# Substitutions in a nanobody against a mycobacterial sulfate transporter

Target, a sulfate transporter from Mycobacterium: MTAQPYEQRLHCYEIDCAGARLDVQAHGLATVLRLRGEIDASNAGLVAQAIRRFVRLRAPLILDLSRVDYLGSAGLRVLLLIQDECRLARVHCGVVGGVALQRLTRLVTGLGLPLADSVGEALQLIRGSEKGPQRR

Starting nanobody, numbered sequentially: QVQLVESGGGMVQPGGSLRLSCAASGFTFSDYDMSWVRRAPGKGPEWVSTILSFLGRPSYADSVKGRFTISRDNAKNTLYLQMNSLKPEDTALYYCATDGFKRPLGRAHWGQGTQVTVSS

Structure prediction before any mutation:
Amino acid sequence: MTAQPYEQRLHCYEIDCAGARLDVQAHGLATVLRLRGEIDASNAGLVAQAIRRFVRLRAPLILDLSRVDYLGSAGLRVLLLIQDECRLARVHCGVVGGVALQRLTRLVTGLGLPLADSVGEALQLIRGSEKGPQRR
Amino acid sequence: QVQLVESGGGMVQPGGSLRLSCAASGFTFSDYDMSWVRRAPGKGPEWVSTILSFLGRPSYADSVKGRFTISRDNAKNTLYLQMNSLKPEDTALYYCATDGFKRPLGRAHWGQGTQVTVSS
């Protein structure tokens, strides 16, 4: 559970990214960011900024895109940026895809995204990672 | 402020060719995925082709593969559709959109369309 003195009443809160929304949830050792709405070039920068806040926390991060209605290539670029930033920070990053992401991965191959079929699967991969080599 | 203006439509005989253009303004064109969508009389919108702003190959509906070619010129803020071997079933109003395959209405920007009519 993440609580702050000023924001203690907002344990589950939402970040508005101009046509997309990002719900923040804590799940044990991980932060789960659930994205909804549409992501394109008009709001990709806001989405990236919002996600970067949680990379800095150094806790495992799961990006859940299963409820995203539209993902343009600018949104895909954000996922790649976040993956690279997580790698440099030694933060585990999982991505739960959906129909919108699947459309793009059929057109652009070889991306190496850390895809999982569900948040549950992504969480299990984190537990396996924490038993192995230090990645944080 | 976003504007998409299609041109290049017209009447053409079966087997003929047309090149559609879409002039874009009011946004950073090079950052957007772009699509052609068409609407035949009495039918809903049908996706034709998409070209990404990012890496990747263009994609096409099965009905136009091998006959249509999508391209873009980012320096001119222009999207193109080269249409060859035209058939009567290609008759439709052709729209340029900031829309990918199956993007929900409401956030896509569309032009007014350019009419393509293929008939003897």

All structures and binding effects described here were computed, and none was measured.

## Arg107Lys

Lysine replaced the binder's Arg107, a CDR3 residue that packed against target Glu38, formed salt bridges with Glu38 and Asp40, and hydrogen-bonded to Ser42. The modelled interaction was essentially unchanged, so the starting design remained the incumbent. Lysine kept only the Glu38 packing, suggesting that the polar contacts added little in this background.

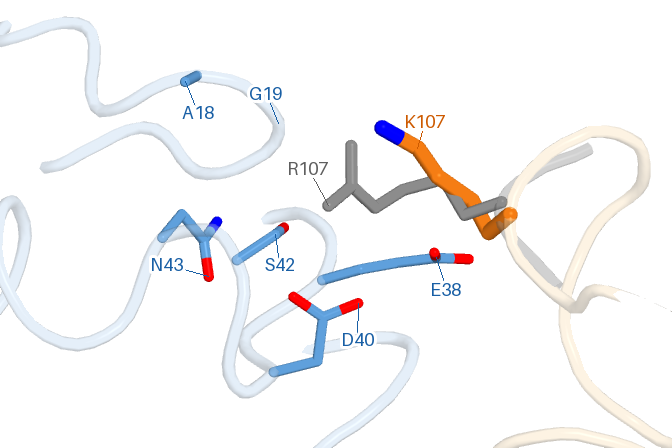
Arg107Lys near target Glu38, Asp40 and Ser42, with the old side chain gray, the new one orange and target residues blue. These views use one predicted model apiece and draw its polar contacts as dashes; a bond that most other predictions lack is treated as absent in the text.

## Tyr32Phe, Ser53His, Phe54Glu and Arg103Leu

Before these substitutions, binder Tyr32 rested on target Ala41, Ser53 hydrogen-bonded to Ser73, and Phe54 lay against Ser73, Leu76 and Arg77. Binder Arg103 paired with target Glu38 and Asp40 and touched Tyr70. The modelled interaction became far weaker, and the variant could not be placed reliably. Putting glutamate beside target Leu76 may have been costly, though no substitution was isolated.

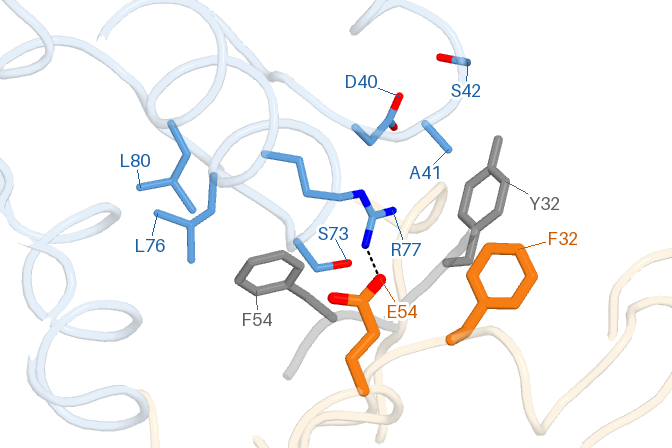
Phe54Glu and Tyr32Phe with target Ala41, Ser73, Leu76 and Arg77.

## Phe54Glu, Asp99Trp, Phe101Ile and Pro104Leu

This variant altered binder Phe54, on the target's Ser73–Arg77 helix, along with part of CDR3. There, Asp99 had grazed target Tyr70, Phe101 had no steady partner, and Pro104 had leaned on Asp69. A much weaker modelled interaction followed, with no dependable binding geometry. Phe54Glu was again a suspect, but so was the bulky tryptophan.

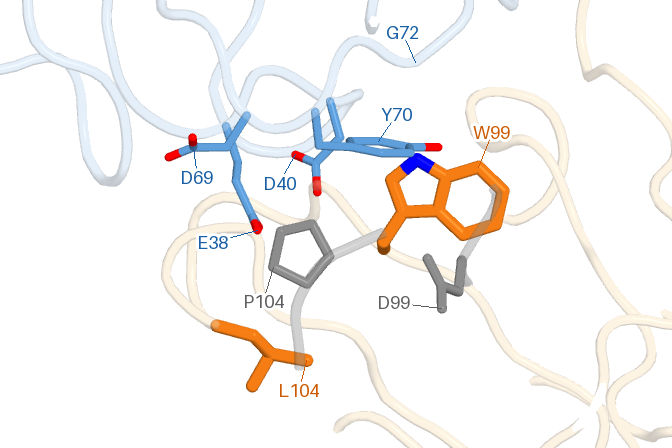
Asp99Trp and Pro104Leu, overlaid on the earlier pose, with target Asp40, Asp69 and Tyr70.

## Tyr32Lys

In the binder's CDR1, lysine replaced Tyr32, which sat against target Ala41. The modelled interaction weakened sharply. Lysine still reached Ala41, while binder Arg107 lost its packing against target Glu38. These small changes did not explain so large a loss.

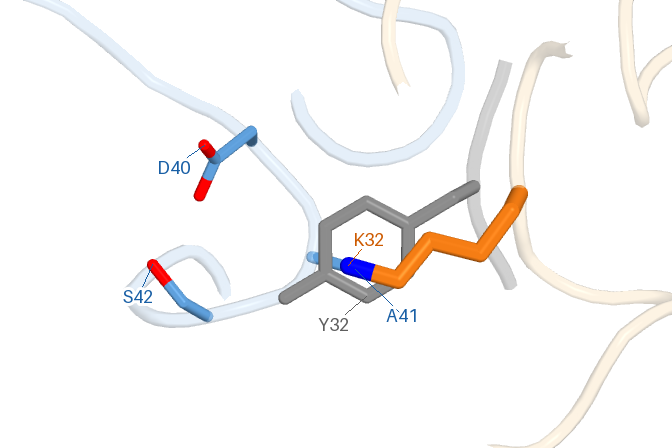
Tyr32Lys beside target Asp40, Ala41 and Ser42.

## Ser53Thr, Arg103Met and Gly106His

Of the binder residues replaced, Ser53 in CDR2 hydrogen-bonded to target Ser73, Arg103 engaged Glu38, Asp40 and Tyr70, and Gly106 had no stable contact. The modelled interaction grew stronger, and this variant became the incumbent.

Thr53 hydrogen-bonded to target Ser73 and Arg77 through both backbone and side chain, whereas Met103 and His106 only skimmed the target. CDR3 contacts also shifted: Asp99 met target Asp40, Phe101 met Leu107 and Leu105 met Tyr70, while Pro104 left Asp69. Threonine keeps serine's hydroxyl, and its branching may have steadied CDR2 against the helix, but its contribution was not isolated.

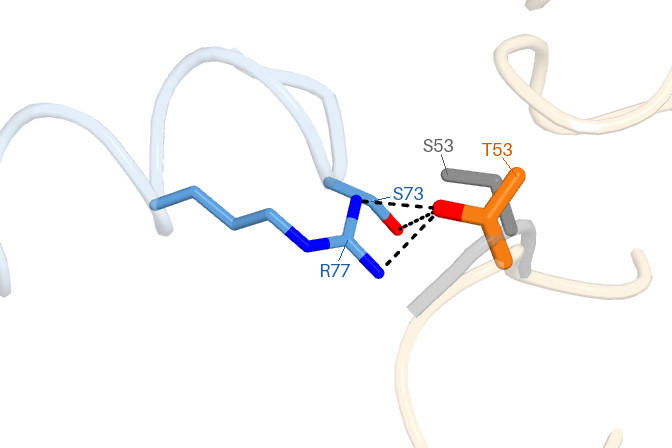
Ser53Thr with target Ser73 and Arg77.

## Thr53Asn, Phe101Tyr and Arg107Asn

In the incumbent, Thr53 bonded to target Ser73 and Arg77, and Phe101 lay on target Arg103 and Leu107. Binder Arg107 engaged target Ala18, Glu38, Asp40 and Ser42. Replacing all three weakened the modelled interaction. Asn53 bonded only to Ser73, Tyr101 lost Leu107, and the short, neutral Asn107 scarcely reached the target loops. Any of these losses could have mattered.

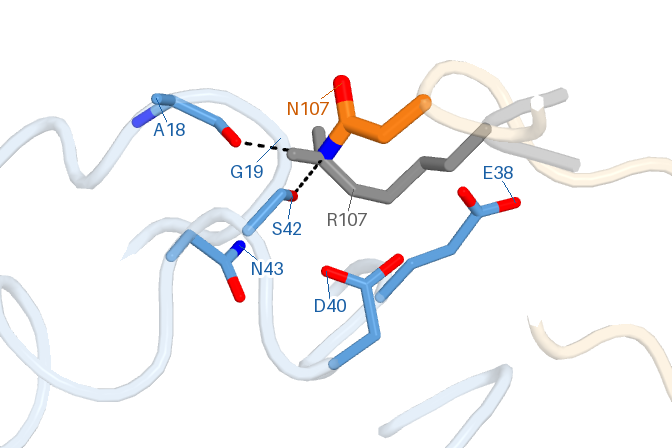
Arg107Asn with target Ala18, Glu38, Asp40 and Ser42.

## Gly100Pro

Proline replaced Gly100, a CDR3 residue in faint contact with target Tyr70. The modelled interaction came out far weaker. Proline touched Tyr70 just as lightly, and binder Arg107 even regained a salt bridge to target Glu38, so contacts offered no explanation. The loop may need a backbone conformation that glycine adopts easily.

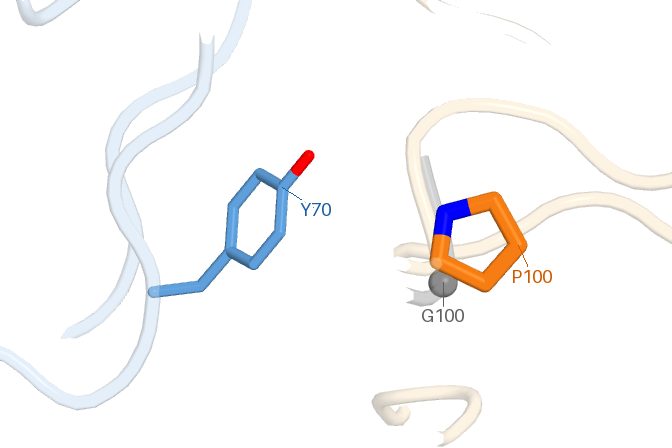
Gly100Pro beside target Tyr70.

## Phe54Gln, Arg57Asp and Gly100Ile

Binder Phe54 now contacted target Leu76, Leu80, Val108 and Leu111 as well as Ser73 and Arg77. Binder Arg57 and Gly100 only brushed target Leu107 and Tyr70, respectively. With these residues substituted, the modelled interaction was much weaker, and no trustworthy placement emerged. Polar glutamine probably suited the hydrophobic patch poorly, although losing Gly100 could also have been responsible.

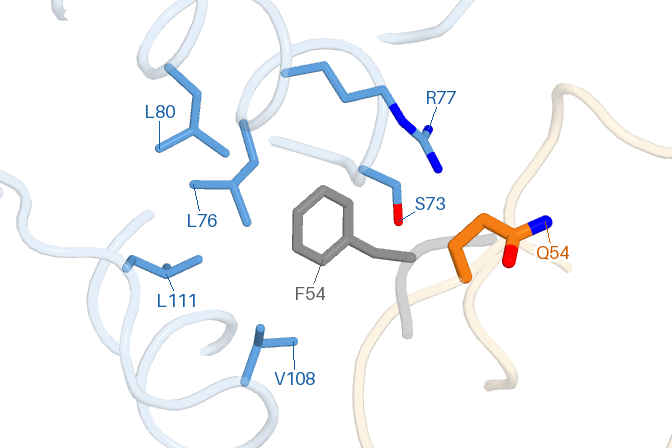
Phe54Gln, overlaid on the earlier pose, with target Leu76, Leu80, Val108 and Leu111.

## Asp33Tyr

Tyrosine replaced Asp33 in CDR1, which packed against target Ser73 and hydrogen-bonded to its backbone and side chain. This greatly weakened the modelled interaction and left the binder's position uncertain. A compact carboxylate can accept hydrogen bonds at the start of a helix, an arrangement that a large ring probably could not reproduce.

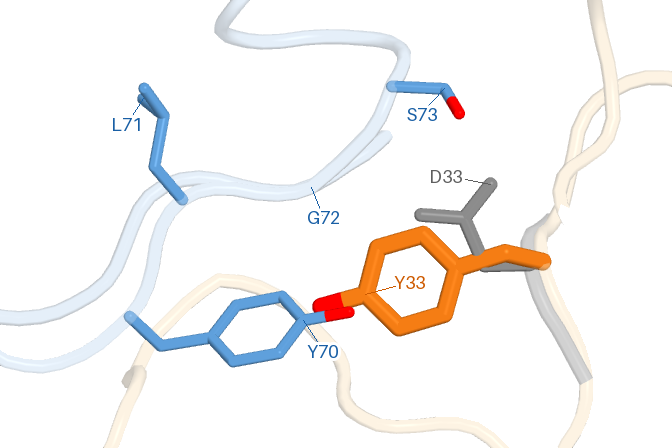
Asp33Tyr, overlaid on the earlier pose, with target Tyr70, Gly72 and Ser73.

## Leu52Arg, Leu55Ile, Leu105Thr and Arg107Lys

In CDR2, Leu52 had covered target Leu104 and Leu107, and Leu55 had grazed Val108. In CDR3, Leu105 had rested on target Glu38 and Tyr70, while Arg107 held Ala18, Glu38, Asp40 and Ser42. The variant gave a weaker modelled interaction.

The binder docked differently, with Arg52 forming salt bridges to target Glu38 and Asp40 and the other new residues making little or no contact. Arginine may have abandoned the leucine patch for acidic partners.

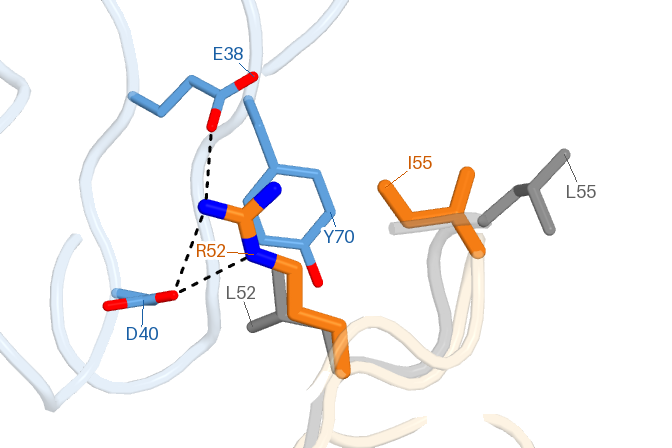
Leu52Arg and Leu55Ile with target Glu38, Asp40 and Tyr70, the old binder overlaid on the new pose.

## Tyr32Met

Binder Tyr32, still resting on target Ala41, became methionine. The modelled interaction got weaker. Met32 found no lasting contact, and in CDR3 both Leu105 and Arg107 lost their packing against target Glu38. Since lysine had also fared poorly, a rigid ring seemed to suit this position better than a flexible chain.

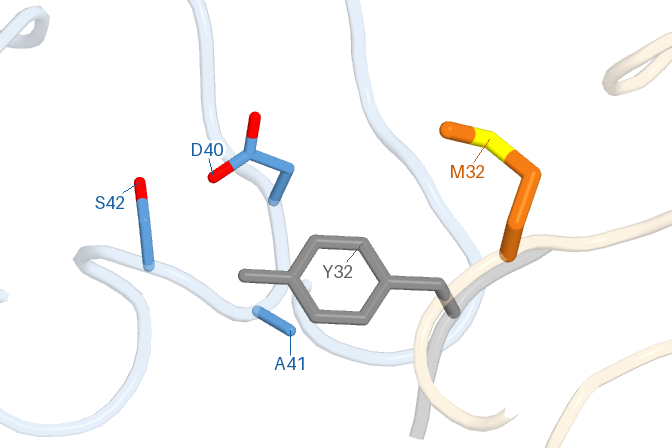
Tyr32Met beside target Asp40, Ala41 and Ser42.

## Phe54Asp, Ser59Trp and Phe101Lys

These substitutions replaced binder Phe54 on the patch around target Leu76, Ser59 on target Leu107, and Phe101 on target Arg103 and Leu107. The result was a far weaker modelled interaction.

The binder shifted, and its Thr53 lost the hydrogen bonds to target Ser73. Trp59 stayed on Leu107, Lys101 only grazed Glu38, and Asp54 formed a salt bridge with Arg77. That ion pair apparently could not make up for the lost packing.

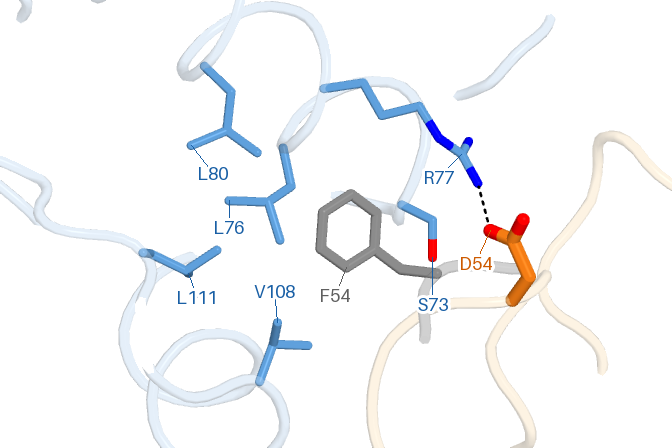
Phe54Asp with target Leu76, Arg77, Leu80, Val108 and Leu111.

## Ser59Trp

Here tryptophan alone replaced binder Ser59, which lay against target Leu107. The modelled interaction weakened. Trp59 contacted target Arg103 and Leu107, but binder Phe101 lost Leu107 and binder Leu105 lost Tyr70. The indole probably competed with CDR3 for the same surface.

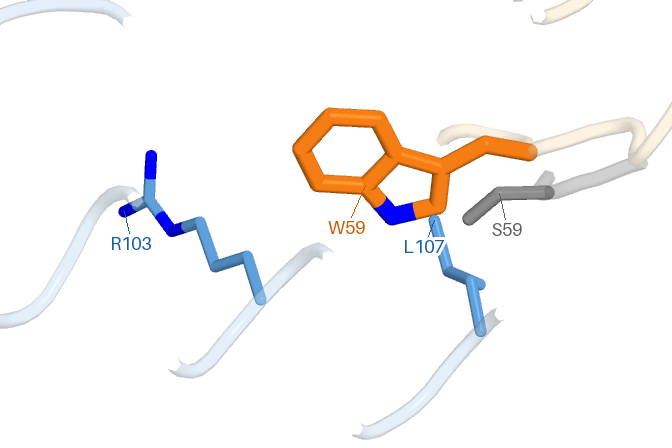
Ser59Trp with target Arg103 and Leu107.

## Asp99Gly

Glycine replaced binder Asp99, which packed against target Tyr70 and the likewise negative Asp40. The modelled interaction strengthened, making this variant the incumbent.

Gly99 hardly reached Tyr70. Binder Lys102 gained contact with target Arg103, and binder Met103 with Asp40 and Tyr70, although binder Phe101 lost its packing. Relief of charge repulsion was the likeliest reason, perhaps helped by a more flexible loop.

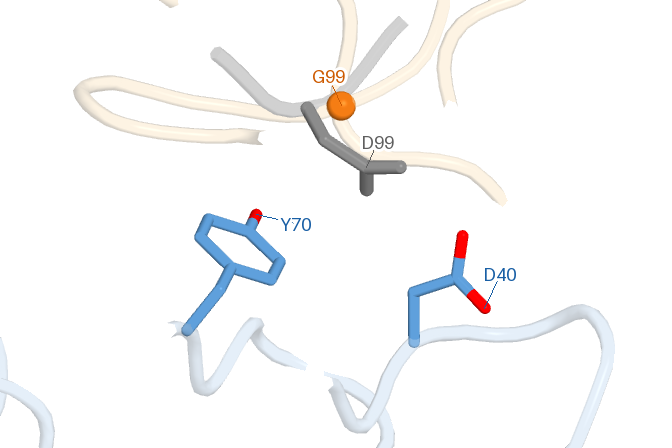
Asp99Gly with target Asp40 and Tyr70.

## Pro58Thr, Lys102Leu, Met103Arg and His106Gly

Beforehand, binder Pro58 and His106 had no steady partners, Lys102 lay on target Arg103, and Met103 lay on target Asp40 and Tyr70. The substitutions made the modelled interaction stronger and were all carried forward.

The restored binder Arg103 formed salt bridges with target Glu38 and Asp40 and packed against Tyr70. Thr58, Leu102 and Gly106 made only glancing contacts, while binder Phe101 returned to target Arg103 and Leu107. Charge complementarity plausibly helped, but no substitution was isolated, and an earlier variant had improved while losing this arginine.

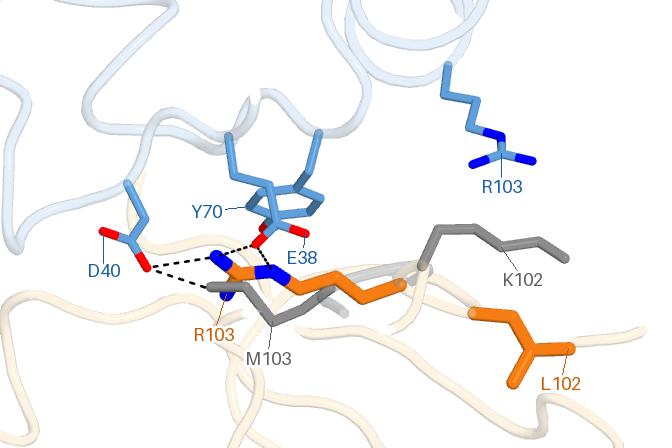
Met103Arg and Lys102Leu with target Glu38, Asp40, Tyr70 and Arg103.

## Asp33Leu, Thr53Glu and Phe54Tyr

Binder Asp33, Thr53 and Phe54 all hydrogen-bonded to target Ser73, with Thr53 also holding Arg77 and Phe54 covering the hydrophobic patch. Substituting them left the modelled interaction far weaker, without a reliable placement. Leucine lacks aspartate's carboxylate, glutamate is longer than threonine and charged, and tyrosine adds a hydroxyl that is costly to bury. Each could have contributed.

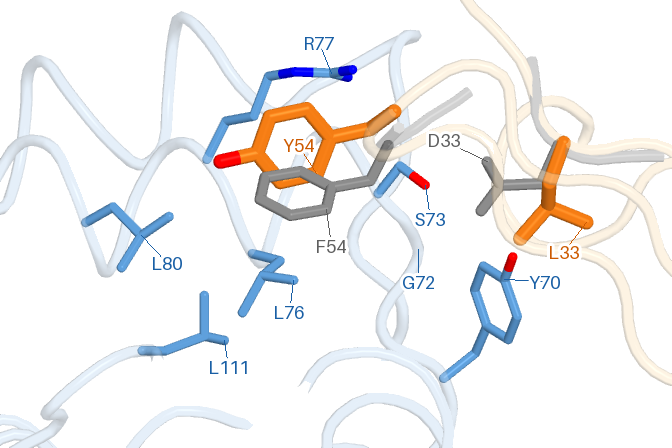
Phe54Tyr and Asp33Leu, overlaid on the earlier pose, with target Ser73, Leu76, Arg77 and Leu80.

## Ser53Thr, Pro58Thr, Asp99Gly and Lys102Leu

The best design carried these net substitutions, and its modelled interaction was far stronger than that of the start, with a confidently predicted interface.

Final sequence: QVQLVESGGGMVQPGGSLRLSCAASGFTFSDYDMSWVRRAPGKGPEWVSTILTFLGRTSYADSVKGRFTISRDNAKNTLYLQMNSLKPEDTALYYCATGGFLRPLGRAHWGQGTQVTVSS

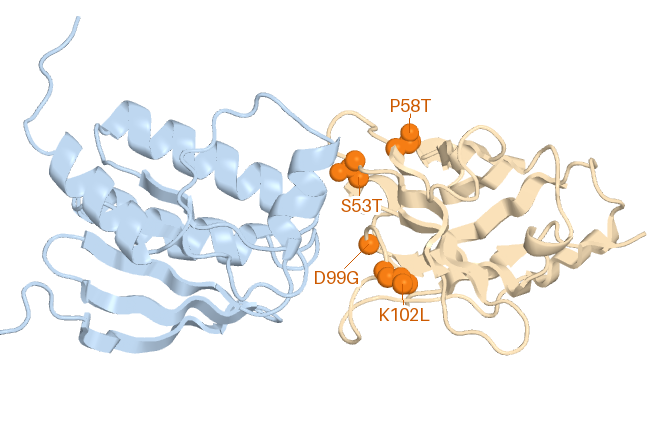
The final complex, with the target pale blue, the binder pale orange and side chains differing from the start as orange spheres.

## What the predictions favored

At the target's Ser73–Arg77 helix, the predictions favored compact hydrogen-bonding residues, binder Asp33 and Thr53. The neighboring hydrophobic surface suited nonpolar side chains: binder Phe54 on target Leu76, Leu80, Val108 and Leu111, and binder Leu52 and Phe101 around target Leu107. Every variant lacking Phe54 had a far weaker modelled interaction, although each carried other substitutions.

At the target's acidic loop, the favored design placed Tyr32 on target Ala41 and its own Arg103 against Glu38 and Asp40. Binder Arg107 added contacts, though lysine served about equally in the starting design. Glycine was preferred at binder positions 99 and 100.

Single substitutions argued against an acid at binder position 99, proline at 100, large rings at 33 or 59, and flexible chains at 32. Combined substitutions argued, less directly, against charged or polar side chains at 52 and 54, even when they offered a new salt bridge.